A helical surface that mixes acidic side chains with exposed methionines poses a double problem for a binder. Carboxylates need polar partners to replace the water they lose, whereas methionines favor nonpolar cover. Such is the site considered here, on the viral A-type inclusion protein from Fulvivirga, and the binder is a 124-residue nanobody.

The target sequence, possibly one domain of the protein, is MNHLIKFFTLSICLLAISCAGNKTQEEANSTEESELPKEEQIEKSLYDEVMAVHDEMMPKMESMMEIKGRLIEMSDSLREAGKATESSVYVSAVDKIEGADEAMMGWMRQFKPNMEGMSHQEKVDYLTTQKNKMDSVKVVMQVAISNGDSLLSN

The starting nanobody is QVQLVESGGGLVQAGGSLRLSCAASRRFFTLAPLAWFRQAPGKEREFVAKIGYTTTFTTYGDSVKGRFTISRDNAEYLVYLQMDSLKPEDTAVYYCAAERRRPWGGGFITEYYWGQGTQVTVSS

Numbering runs sequentially along each chain and follows no antibody scheme. Every structure and binding outcome described here is computed, and none is measured. Each round modifies the best design so far and is compared with it.

The first round makes G106Y+G107Y+I109N in CDR3, where Gly106 grazes the target's Met58 and the other two residues have no lasting contact. Introduced into the binder, these changes leave predicted affinity roughly conserved, and they are not kept. Tyr107 rests against the target's His54, but the binder shifts, its Arg26 losing a salt bridge to Glu80 and its Phe108 leaving Met58 and Met105. Gains and losses may cancel.

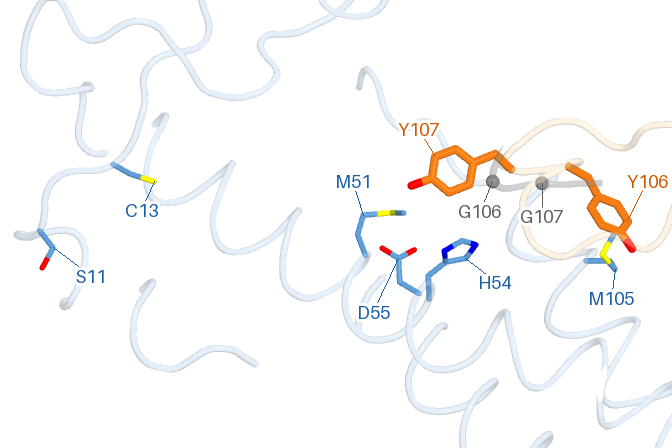
G106Y and G107Y near the target's Met51, His54 and Asp55, with old side chains gray, new ones orange and target residues blue. Only one of the repeated predictions is pictured each time, with dashes for its possible hydrogen bonds; the text goes by what most predictions agree on, which may be fewer bonds.

Next comes T54M in CDR2. Thr54 lies against the target's Val94 and Asp95 and hydrogen-bonds to Asp95 and Glu98. Under this change, predicted binding is far worse, and threonine stays. No reliable binding arrangement emerges, probably because methionine is longer and has no hydroxyl to offer the carboxylates.

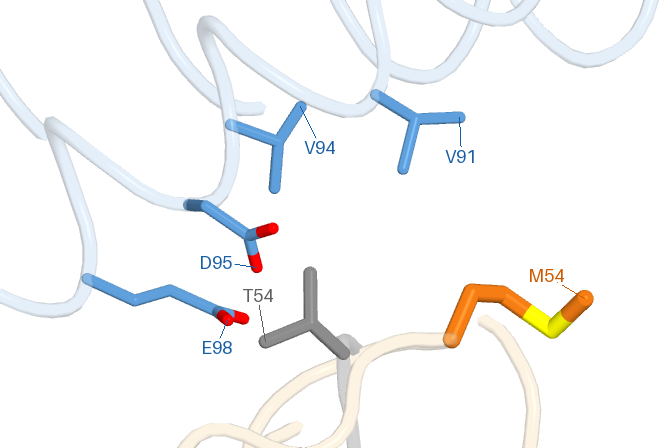
T54M beside the target's Val94, Asp95 and Glu98.

G106R replaces the CDR3 glycine that brushes the target's Met58. With it engineered into the binder, the target is predicted to find a tighter partner, and the change is carried forward. In an adjusted pose, Arg106 lies on Met51, makes a backbone hydrogen bond with His54 and forms a salt bridge with Asp55. Arginine plausibly suits this spot because its aliphatic stem can cover methionine while its charged tip reaches the acid, a pairing unavailable to the earlier tyrosine.

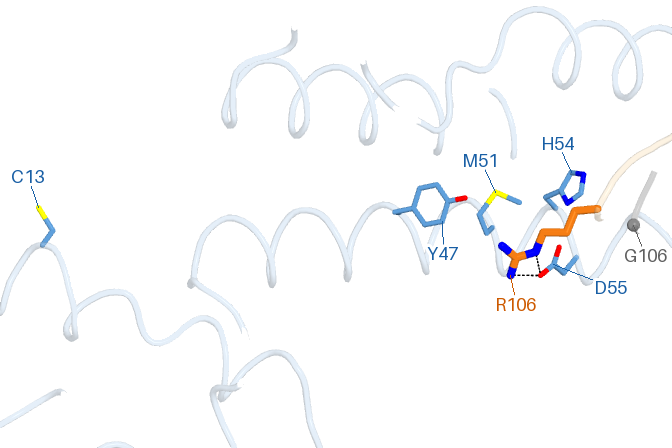
G106R with the target's Met51, His54 and Asp55.

Y53K+T54W+F57R alters much of CDR2. Tyr53 sits on the target's Ile72 and Val94 and hydrogen-bonds to Asp76 and, through the backbone, Glu98. Thr54 engages Asp95 and Glu98, and Phe57 covers Asp95, Glu98 and Gly99. The predicted outcome is a large loss of affinity, and the set is dropped. The complex cannot be modelled with confidence, which suggests that added positive charge cannot replace a close fit, even on an acidic surface.

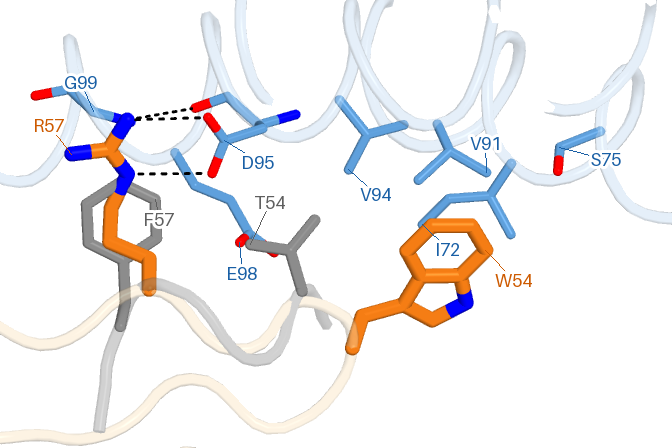
T54W and F57R near the target's Val94, Asp95, Glu98 and Gly99.

Y53D+T56H replaces the same tyrosine together with Thr56, which hydrogen-bonds to the target's Asp95. The pair compromises predicted affinity and is set aside. Asp53 finds a salt bridge with the target's Lys68 but lies close to the like charge of Glu98, while His56 has no stable partner. The binder moves and its Thr54 loses Asp95, so the new ion pair apparently fails to repay the disruption.

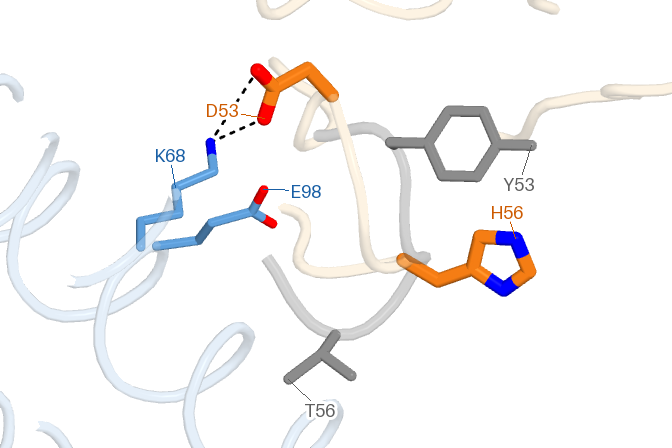
Y53D and T56H with the target's Lys68 and Glu98, the old binder overlaid on the new pose.

L31V+F57Y+E111S spans all three loops. Leu31 in CDR1 skims the target's Lys68 and Gly69, Phe57 covers Asp95, Glu98 and Gly99, and Glu111 has no persistent contact. Under these changes, modelled binding is better, and all are adopted. Tyr57 extends the ring's contacts to Glu102, Val31 makes a backbone hydrogen bond with Lys68, and Ser111 remains free, although Thr54 slips off Val94. Removing a negative charge may also help against an acidic target, but the contributions cannot be separated.

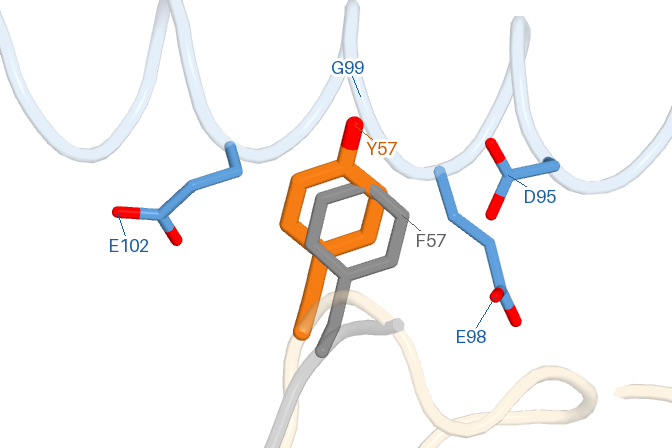
F57Y against the target's Asp95, Glu98, Gly99 and Glu102.

V31L+G52Y+T54N follows. Val31 has its backbone bond with the target's Lys68, Gly52 just reaches Glu98, and Thr54 bonds to Asp95 and Glu98. The target is expected to find this variant a much looser partner, and it is discarded. Tyr52 gains hydrogen bonds to Asp101 and Glu102, yet Leu31 loses the Lys68 bond and Tyr53 leaves Val94. Asn54 retains Asp95 but holds Glu98 only through the backbone. The new contacts seem to come at the expense of more valuable ones.

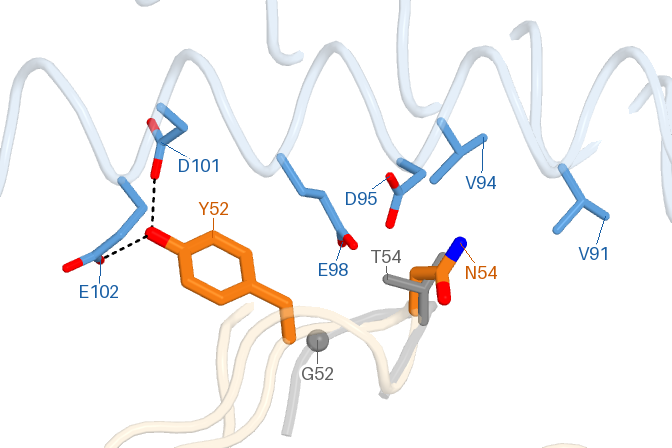
G52Y and T54N among the target's Asp95, Glu98, Asp101 and Glu102.

In T56L+F108I, the outgoing threonine bonds to the target's Asp95, and the outgoing CDR3 phenylalanine nestles among Met58, Met61, Met105 and Met108. A loss of affinity is predicted, so both originals remain. Leu56 touches Asp95 without a hydrogen bond, and Ile108 reaches only Met58. Either could be responsible, since leucine cannot satisfy a carboxylate and isoleucine lacks the ring's broad face.

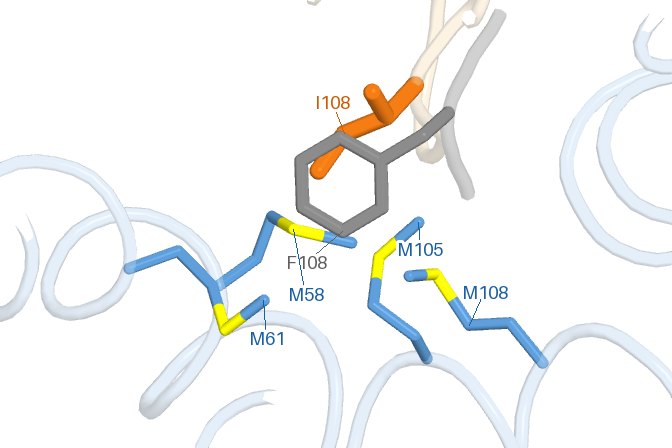
F108I with the target's Met58, Met61, Met105 and Met108, the old binder overlaid on the new pose.

T54N+G107I revisits the threonine bonded to the target's Asp95 and Glu98, along with a CDR3 glycine at the fringe of Met58 and Met108. Introduced together, they severely compromise predicted affinity and are rejected. Ile107 only grazes Met58, and Asn54 again lacks the side-chain bond to Glu98. That recurring loss points to position 54, although asparagine is not tested alone.

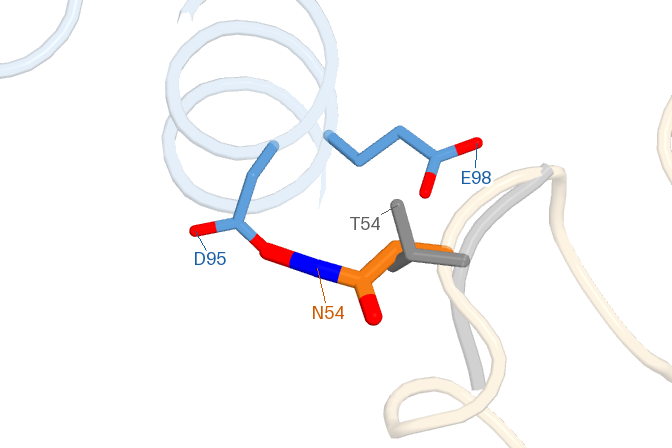
T54N with the target's Asp95 and Glu98, the old binder overlaid on the new pose.

T56Y alone replaces the threonine that lies against the target's Asp95 and hydrogen-bonds to it. Under this change, computed binding is worse, and it is not retained. Tyr56 scarcely meets Asp95, though Thr54 regains Val94. Tyrosine's hydroxyl probably sits too far from the backbone to make the bond, which histidine and leucine also lose.

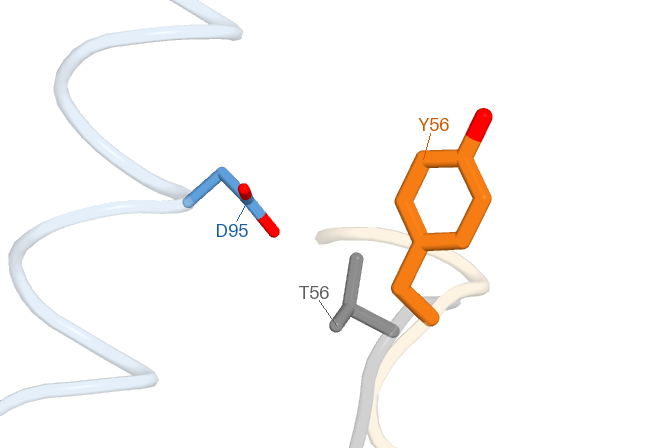
T56Y near the target's Asp95, the old binder overlaid on the new pose.

Y53K+R106K puts lysines in place of the tyrosine on the target's Ile72, Val94 and Asp76 and the arginine on Met51, His54 and Asp55. The target is predicted to find this a far looser partner, and the pair is abandoned. No dependable pose is obtained. Since position 106 keeps its charge, losing the aromatic ring is the likelier cause.

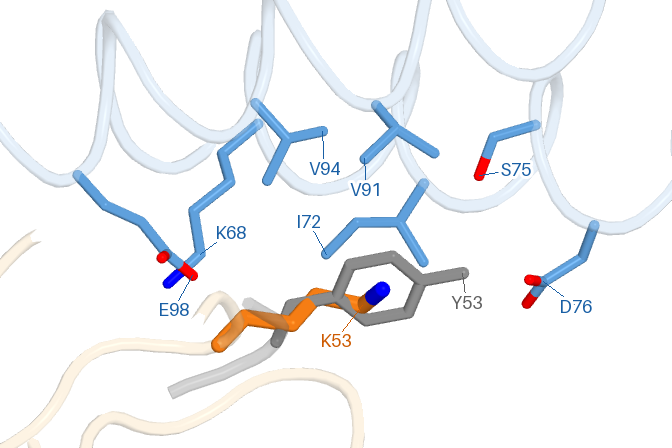
Y53K amid the target's Ile72, Asp76, Val94 and Glu98.

Y57K+P103H exchanges the ring lying across the target's Asp95, Glu98, Gly99 and Glu102, and a CDR3 proline in marginal contact with Glu62. The prediction is a loss of affinity, and neither change is kept. Lys57 forms a salt bridge with Asp95 and touches Glu98 but gives up Gly99 and Glu102, while His103 stays peripheral. An exposed ion pair may be worth less here than the ring's coverage.

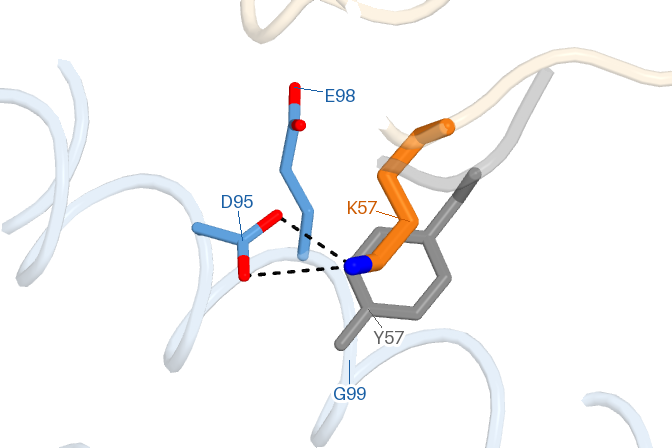
Y57K with the target's Asp95, Glu98 and Gly99, the old binder overlaid on the new pose.

Y53S isolates the tyrosine that rests on the target's Ile72 and Val94 and bonds to Asp76 and Glu98. Introduced alone, it sharply lowers predicted affinity, and tyrosine is retained. The model yields no trustworthy pose. Serine has a hydroxyl but, like lysine and aspartate, no ring, so the site appears to need nonpolar bulk with a polar tip.

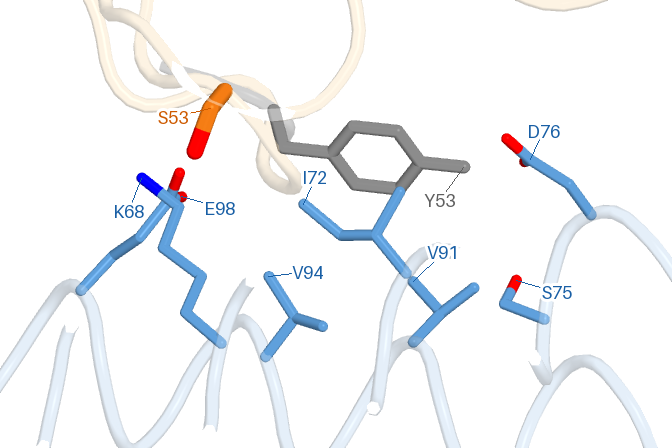
Y53S near the target's Ile72, Asp76, Val94 and Glu98, the variant overlaid on the earlier pose.

G52T+T56S concerns the glycine at the edge of the target's Glu98 and the threonine bonded to Asp95. Under these changes, predicted binding is better, and both enter the best design so far. Thr52 lies against Glu98 and hydrogen-bonds to it, while Ser56 preserves the Asp95 bond. The binder's Thr54 adds packing with Val94 and Glu98, and its Val31 with Met65. Short hydroxyl side chains seem to satisfy these acids without displacing the loop.

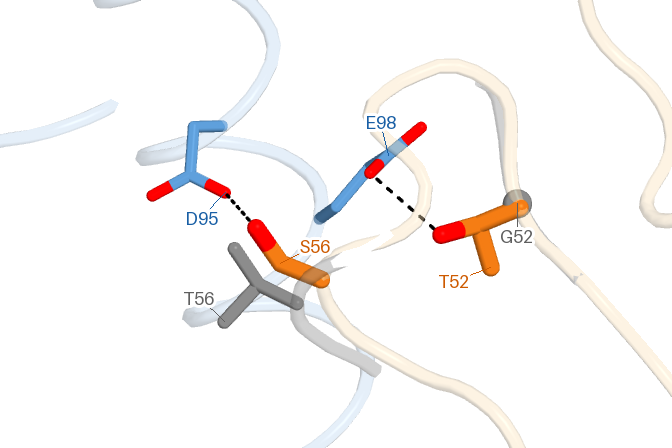
G52T and T56S with the target's Asp95 and Glu98.

P103M+T110I replaces two CDR3 residues, the proline that skims the target's Glu62 and a threonine with no regular partner. The target is expected to find an essentially unchanged partner, so the pair is not adopted. Met103 settles on Met58 and Pro59, while Ile110 touches Ile17 and bonds backbone to backbone with Leu15. The pose moves, and the contacts do not explain why no gain follows.

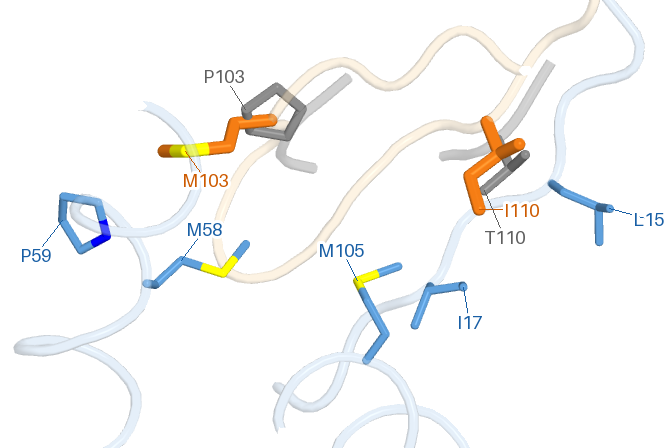
P103M and T110I with the target's Leu15, Ile17, Met58 and Pro59, the old binder overlaid on the new pose.

T30R+T110I combines the same change at the unengaged Thr110 with one at Thr30, which rests on the target's Ile72 from CDR1. The predicted outcome is no appreciable change in affinity, and the design stays as it is. Arg30 keeps Ile72 and adds a salt bridge to Glu73, while Ile110 meets Leu15 and Ile17. These target residues near the N-terminus may be too mobile to offer much.

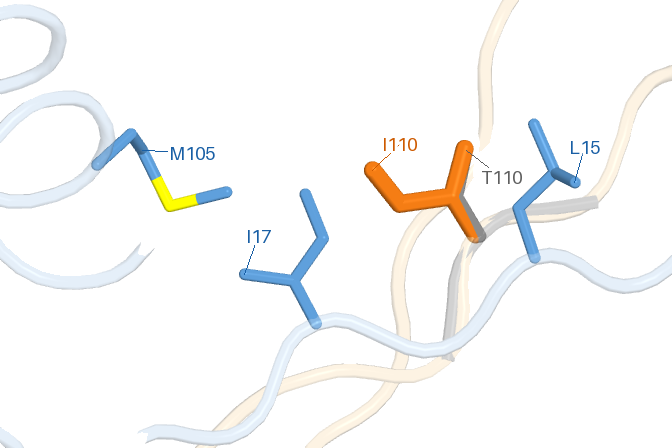
T110I with the target's Leu15 and Ile17, the old binder overlaid on the new pose.

T55G+P103M pairs the CDR2 residue Thr55, which has no sustained target contact, with the proline bordering the target's Glu62. Introduced into the binder, the pair improves predicted affinity and is kept. Met103 packs against Met58 in a shifted pose, and Gly55 stays out of contact. Glycine may ease the CDR2 turn, but because Met103 brought no gain alongside Ile110, the credit belongs to the combination.

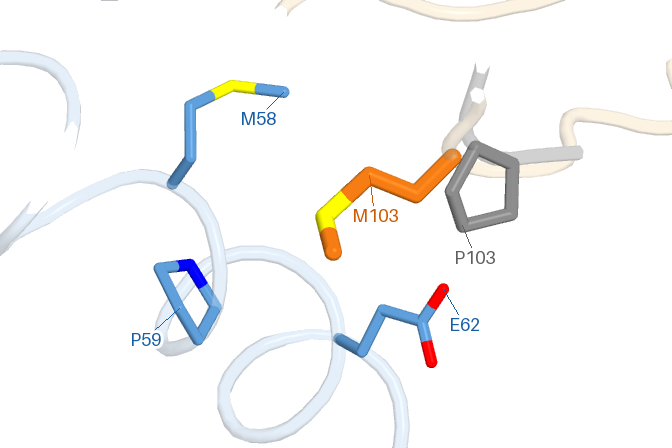
P103M near the target's Met58, Pro59 and Glu62.

F108M+T110D replaces the ring among the target's Met58, Met61, Met105 and Met108, and a threonine that now brushes Leu4 and Lys6. Under these changes, modelled binding is worse, and they are left out. The new methionine keeps the other contacts but loses the target's Met108, and Asp110 hardly reaches Lys6. A flexible chain may fill the patch less well than a ring, and the added negative charge may also cost something.

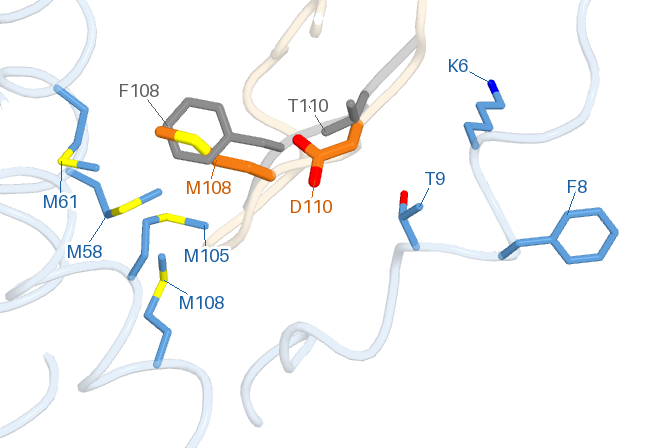
F108M and T110D with the target's Lys6, Met58, Met61, Met105 and Met108.

The best design overall carries L31V+G52T+T55G+T56S+F57Y+P103M+G106R+E111S. It is predicted to bind far better than the starting nanobody, with a confidently modelled interface.

Its sequence is QVQLVESGGGLVQAGGSLRLSCAASRRFFTVAPLAWFRQAPGKEREFVAKITYTGSYTTYGDSVKGRFTISRDNAEYLVYLQMDSLKPEDTAVYYCAAERRRMWGRGFITSYYWGQGTQVTVSS

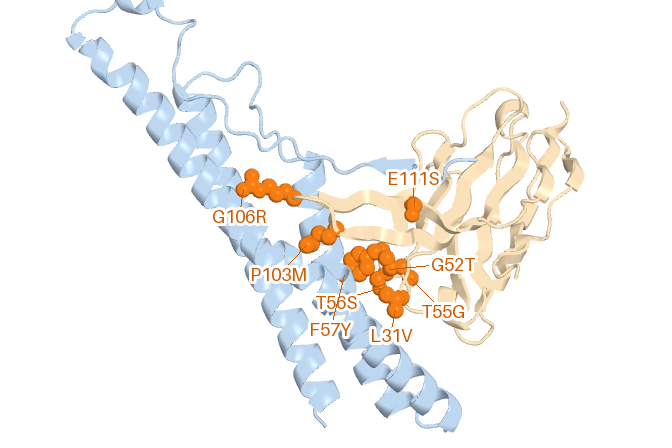
The final complex, with the target pale blue, the binder pale orange and side chains that differ from the start as orange spheres.

Against this target, the predictions favor a closely fitted CDR2. Tyr53 supplies a ring for the target's Ile72 and a hydroxyl for Asp76, short hydroxyl side chains at binder positions 52, 54 and 56 serve Asp95 and Glu98, and an aromatic residue at 57 covers the helix around Gly99. In CDR3, they favor Arg106 across the target's Met51, His54 and Asp55, and probably Phe108 on the methionine cluster, with Met103 beside it. The binder's Arg26 and Arg101 pair with Glu80 and Asp101 but are never varied, and its Thr30 and Val31 rest on Ile72 and Met65.

The same predictions argue against replacing Tyr53 or Thr54, enlarging position 56, or trading interface rings for charged or aliphatic chains. Extra contacts with the target's N-terminal region bring no evident benefit, and added charge appears most useful where it reaches an acid without sacrificing existing packing.